Substitutions in a minibinder against an archaeal PRC-barrel protein

The target, a PRC-barrel domain-containing protein from Archaea: MVSKLTELAGKDVFTEEGEHVGALKDITIDPLTGKVLAILIKDVGKEFFKKLSLEDVRGLSIPFKGVRAISDVVILKNTIYNARPAE

The starting binder, 73 residues long: SEIKDIRLLSVIKGEVSDAELRRLLKRFSREDLTNLRRIVAGLIKEFERNGEPEKNINNLRRFYELVKEQLAQ

Predicted complex (target, then binder):
């Protein structure tokens, strides 16, 4: 049971195939609806950025619809739509 | 991504300055700000109920005040 937002920070992020992507840094919300828009991931490996055809920057933003599950870890769907470098 | 996105965990941890929050909030419509005020108020009440660290609650209270400040303009 995840009842506290601050417990999300630092969870390891994996692909459905088990590749370690990084660690959850933040979530973004839509101020109009309160819905989660994206997760921000830190410590992302350069090889993972290359798989997404992105420049290696400090982090990655994954739209929330690209998240399969959040439990003890975060699991990303095999297809990551609209992934972007995080600020 | 969207300039209006709220980095919620950073706000709760106090990792976003008042100046940065004010710049962000200036981009919101009155409708956005009214909804955000309600959302943040609800988060504060939930955090108080759950016994969250006072520092995190105070960071949310500060954010709430900045939203009210922007609405008053």
């Amino acid at each position: 049971m995840v009842s506290k937002l601050t417990e999300l920070a630092g969870k390891d992020v994996f692909t459905e195939e088990g590749e370690h992507v990084g660690a959850l840094k933040d979530i973004t919300i839509d101020p109009l609806t309160g819905k989660v828009l994206a997760i921000l991931i830190k410590d992302v490996g350069k090889e993972f950025f290359k798989k997404l055809s992105l420049e290696d920057v400090r982090g990655l933003s994954i739209p929330f619809k690209g998240v399969r599950a959040i439990s003890d870890v975060v699991i990303l769907k095999n297809t990551i739509y609209n992934a972007r470098p995080a600020e | 991504s969207e300039i209006k996105d709220i980095r919620l965990l950073s706000v709760i941890k106090g990792e976003v300055s008042d100046a940065e929050l004010r710049r962000l909030l200036k981009r919101f419509s009155r409708e956005d700000l009214t909804n955000l005020r309600r959302i943040v108020a609800g988060l504060i009440k939930e955090f108080e109920r759950n016994g969250e660290p006072e520092k995190n609650i105070n960071n949310l209270r500060r954010f709430y005040e900045l939203v009210k400040e922007q609405l008053a303009q």

The site centered on the target's strand from L24 to I29 and the following loop, D30 to G34, with the helix carrying L5 and T6 alongside. Binder I6 and L8 made backbone hydrogen bonds to that strand, binder L9 and S10 bonded to target D26, and the binder's third helix lay against the loop.

Every structure and effect described here was computed by a prediction model, and none was measured. Each candidate was compared with its parent, the best design up to that point.

1. With D5->I and L9->I, predicted engagement of the target stayed about the same. In the parent, D5 had rested on target T28, and L9, in the first helix, on target L5, A9 and D26. Isoleucine kept position 9 hydrophobic and similar in size, but the candidate's pose was too uncertain to read contacts from. The parent stayed.

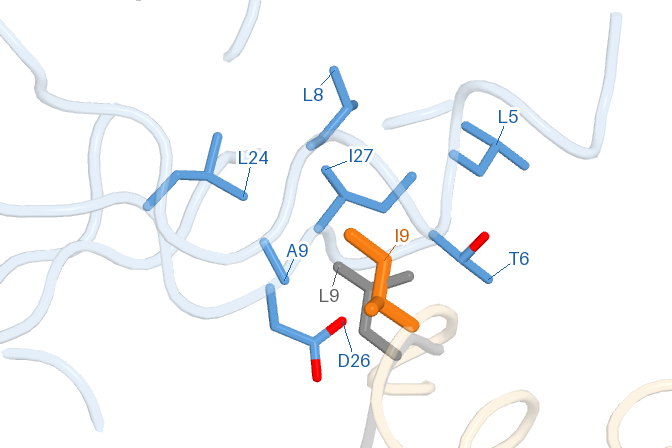
L9->I near target L5, A9 and D26, with the old side chain gray, the new one orange and target residues blue. Each close-up shows one of several predicted models, with close polar atoms joined by dashes; the text counts only contacts that most of the models share.

2. Introducing L8->F and I12->V gave roughly steady predicted binding. Binder L8 had nestled against target L5, I27 and I29, while I12 only grazed target L5 and T6. Phenylalanine may have been an acceptable hydrophobic stand-in, though the model could not place this candidate reliably. Neither substitution was kept.

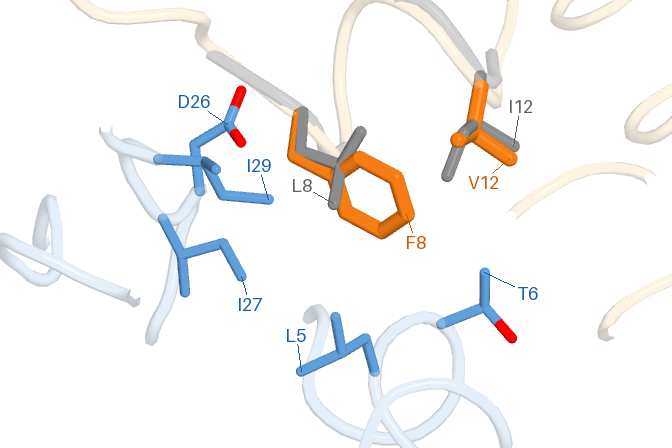
L8->F and I12->V near target L5, T6, I27 and I29.

3. With F28->D, the binder's modelled hold loosened. This loop phenylalanine had leaned on target P31, and aromatic rings pair well with proline. No dependable pose emerged, but a small, charged aspartate probably could not replace that nonpolar surface. The parent kept F28.

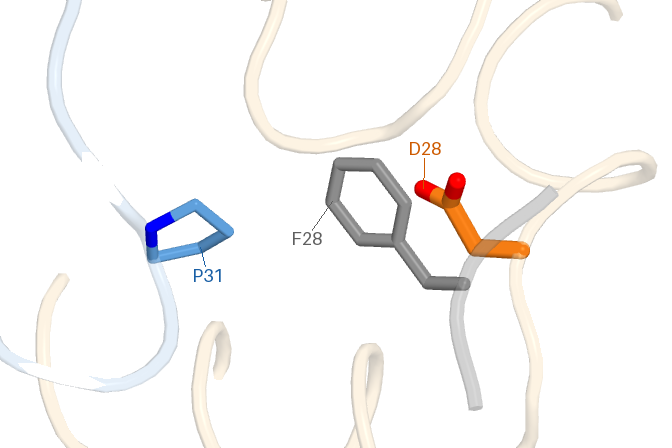
F28->D beside target P31.

4. Against the parent, L8->E with E52->M lowered predicted affinity. Glutamate put a charge where leucine had met hydrophobic target residues, and methionine removed an acid from a loop touching target K4. Either could have hurt, and the uncertain pose did not separate them. Both were dropped.

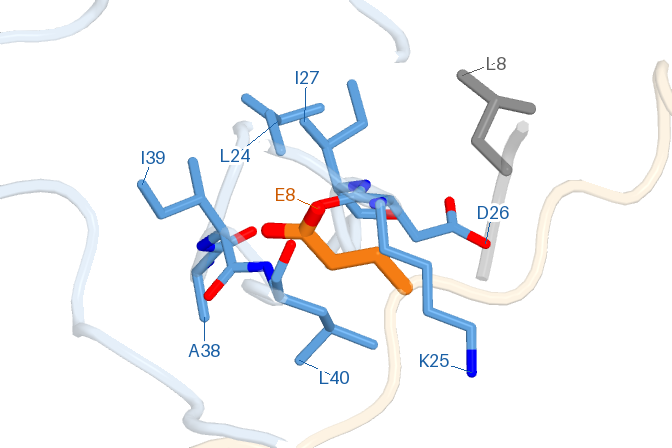
L8->E, laid onto the earlier design's pose, near target K25, D26 and I27.

5. According to the prediction, K13->P with E52->Y made the binder worse at holding the target. K13 had only brushed target A9, but proline could have distorted the first helix. Tyrosine again took away the acid beside target K4. Without a trustworthy pose, both explanations remained guesses, and the parent stood.

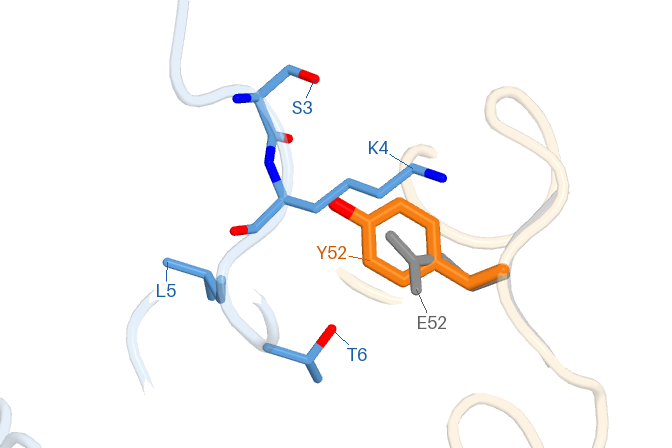
E52->Y, laid onto the earlier design's pose, near target K4, L5 and T6.

6. Predicted engagement by the candidate carrying L9->H and E46->A waned, and it was set aside. E46, in the third helix, had no consistent target contact. Suspicion therefore fell on the polar histidine replacing leucine against target L5 and A9, although the pose was unresolved and neither substitution was tested alone.

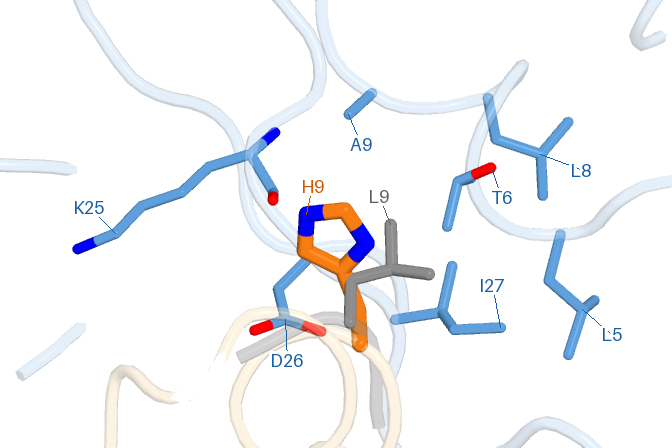
L9->H, laid onto the earlier design's pose, near target L5, A9 and D26.

7. Introducing R7->T and N35->F led to looser predicted binding. The long loop residue R7 had reached target L40, and N35, in the third helix, had hydrogen-bonded to the backbone of target L32. Threonine has less reach, and phenylalanine's side chain cannot make that bond, so either might have contributed. The placement was unreliable, and the parent remained.

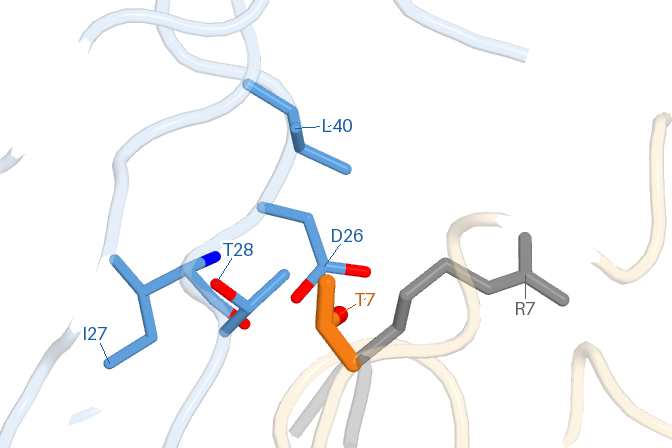
R7->T, laid onto the earlier design's pose, near target T28 and L40.

8. With I6->Y and L9->A, the computed hold on the target weakened. I6, in the opening loop, had fitted against target I29 and P31, where tyrosine may have been too bulky. Alanine removed most of the side chain that had covered target L5 and A9. No clear pose showed which mattered, and neither went forward.

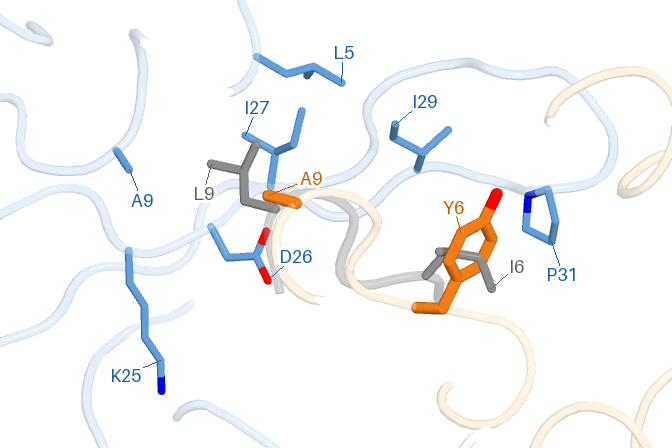
L9->A and I6->Y near target L5, A9, I29 and P31.

9. Relative to the parent, I6->V with N56->Y raised predicted affinity. Valine kept the backbone bond and side-chain contact with target I29 but no longer reached P31. In the fourth helix, tyrosine settled against target T6, which asparagine had only skimmed. Elsewhere, binder D32 gained contact with target P31, and binder L8 lost target L5. The broader cover of T6 was a plausible benefit, but credit belonged to the pair. This candidate became the parent.

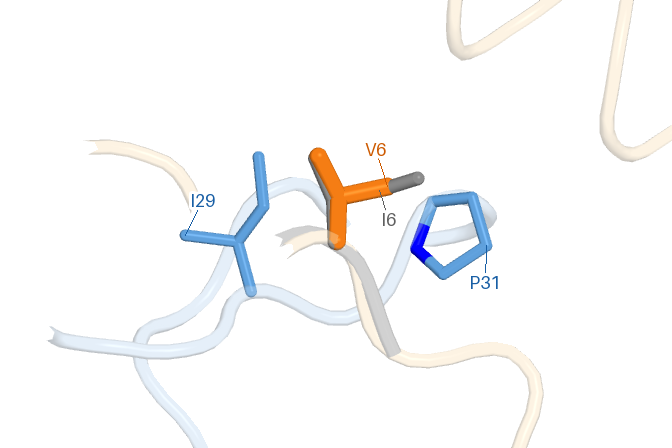
I6->V beside target I29 and P31.

10. The prediction was that R7->V with F47->H made the binder far worse at holding the target. R7 again lost the length that had reached target L40, while F47, lying against target L5 from the third helix, became smaller and more polar. Both plausibly cost nonpolar contact, though the model found no convincing pose. The candidate was discarded.

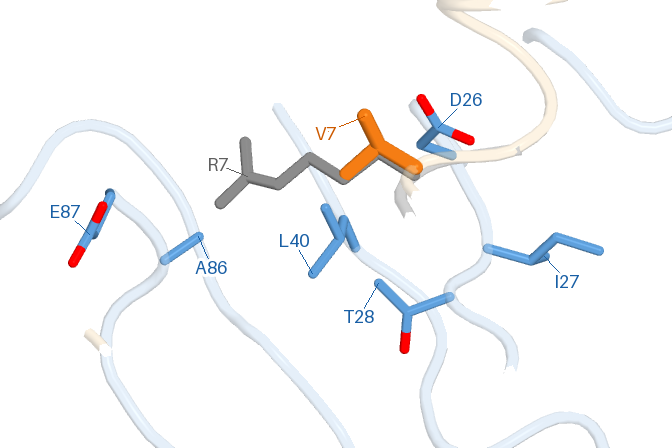
R7->V near target T28, L40 and E87.

11. Predicted engagement by the D32->Q candidate intensified greatly. Aspartate, in the third helix, had touched only target P31, whereas glutamine lay against both P31 and L32. A longer, uncharged side chain probably suited this nonpolar loop tip better, and may also have eased repulsion from target D30. Binder L8 regained target L5, F47 picked up target T6, and E52 left target K4. This became the new parent.

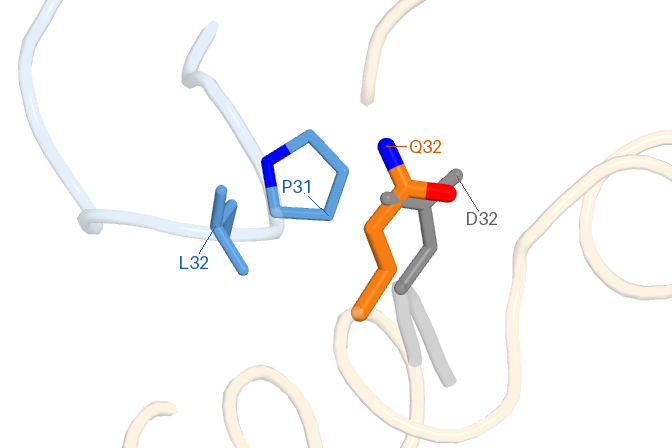
D32->Q beside target P31 and L32.

12. Introducing E31->R and N50->D left predicted binding about level. Arginine rested on target L32 as glutamate had, suggesting that this third-helix contact depended more on the side chain's carbon stem than on its charge. D50 came only faintly into contact with target K4, where N50 had no lasting contact. The parent was retained.

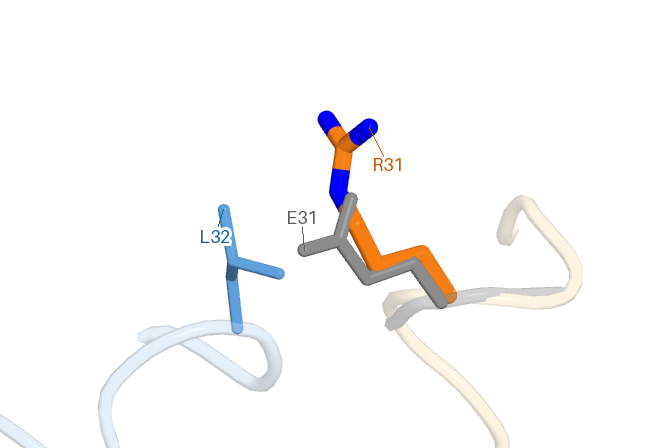
E31->R beside target L32.

13. With D5->T, the modelled hold was essentially unchanged. Aspartate had sat against target T28 and L37, while threonine made only glancing contact with those two, I29 and P31. Binder N35 also lost its hydrogen bond to target L32. Position 5 seemed tolerant, and the parent stayed.

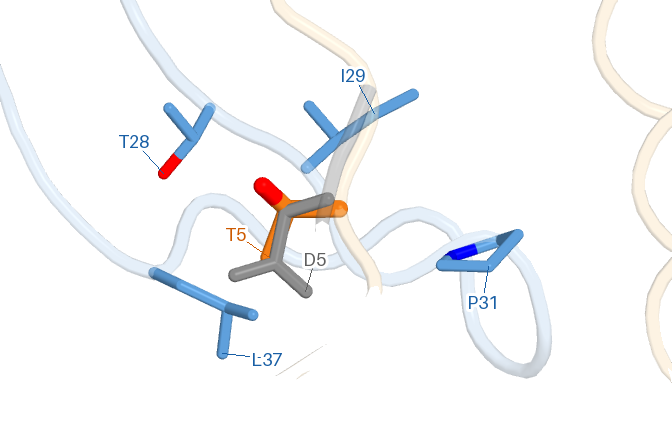
D5->T near target T28, I29, P31 and L37.

14. Measured against the parent's prediction, S10->P with E46->D sharply lowered expected affinity. S10, in the first helix, had bonded to target D26 through both backbone and side chain, and proline has neither an amide hydrogen nor a hydroxyl to offer. That was the likelier cause, since E46 had no stable target contact, but the pose was uncertain and aspartate could also have weakened its helix. Both were rejected.

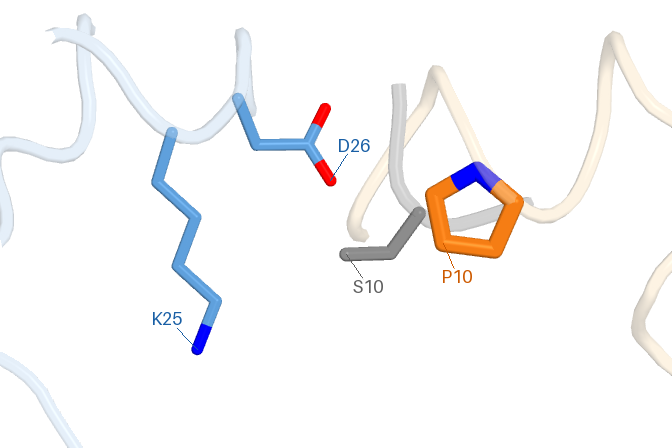
S10->P beside target K25 and D26.

15. According to the model, S1->D with V6->I made the binder worse at holding the target. The terminal serine's faint contact with target E87 disappeared, perhaps because the two acids repelled. Isoleucine restored contact with target P31, while binder N35 lost its bond to target L32. These shifts did not clearly explain the decline, and the parent kept S1 and V6.

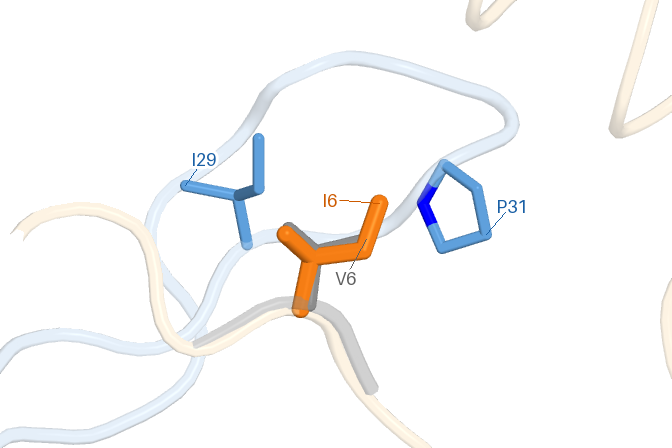
V6->I beside target I29 and P31.

16. Predicted engagement by the candidate with D5->T and K13->F strengthened. Threonine again made only light contacts, but phenylalanine lay against target T6 and A9, where lysine had merely brushed A9. Because D5->T alone had been neutral on the same parent, the gain pointed to F13, probably through added nonpolar cover of the target's helix. Binder E52 regained target K4, while L8 lost target L5 and N35 lost its bond to target L32. Both substitutions were kept.

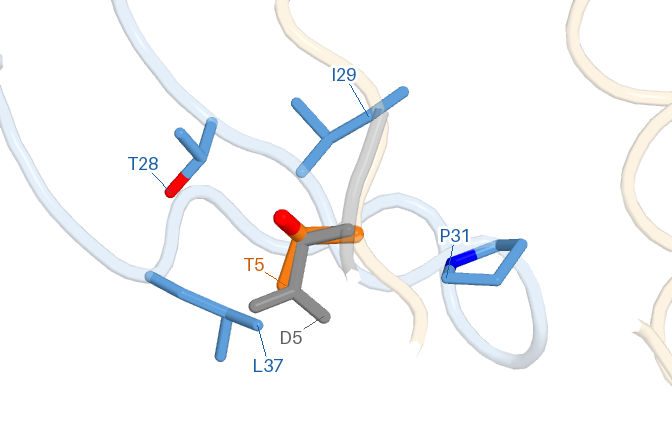
D5->T near target T28, I29, P31 and L37.

Candidate 16 was the best design overall, carrying D5->T, I6->V, K13->F, D32->Q and N56->Y. Its predicted binding was far better than that of the start, and its interface was modelled with confidence.

Its sequence: SEIKTVRLLSVIFGEVSDAELRRLLKRFSREQLTNLRRIVAGLIKEFERNGEPEKYINNLRRFYELVKEQLAQ

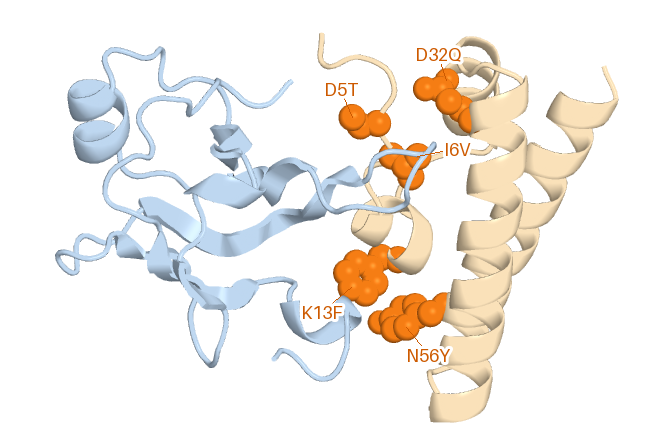
The final complex, with the target pale blue, the binder pale orange and side chains that differ from the start as orange spheres.

Along the target's strand, the predictions favored backbone bonds from binder positions 6 and 8 to I29 and I27, with a compact valine at 6 and hydrophobic side chains at 8 and 9. Target D26 accepted hydrogen bonds from positions 8 to 10, including one from the serine side chain at 10. At the edges of the final model, binder R7 reached target L40 and the backbone of E87, and binder E15 formed a salt bridge with target K25.

On either side of the strand, the predictions favored covering nonpolar surface. At the target's P31 to G34 loop, that meant binder F28, L36, I39 and especially an uncharged glutamine at 32. Over target L5, T6 and A9, it meant aromatic rings at binder positions 13, 47 and 56.

The clearest thing to avoid was aspartate facing target P31, at binder position 28 or 32. With less certainty, since these came in pairs, the predictions also disfavored proline at 10 or 13, a charge at 8, a small or polar residue at 9, a short one at 7, histidine at 47, and loss of the glutamate at 52.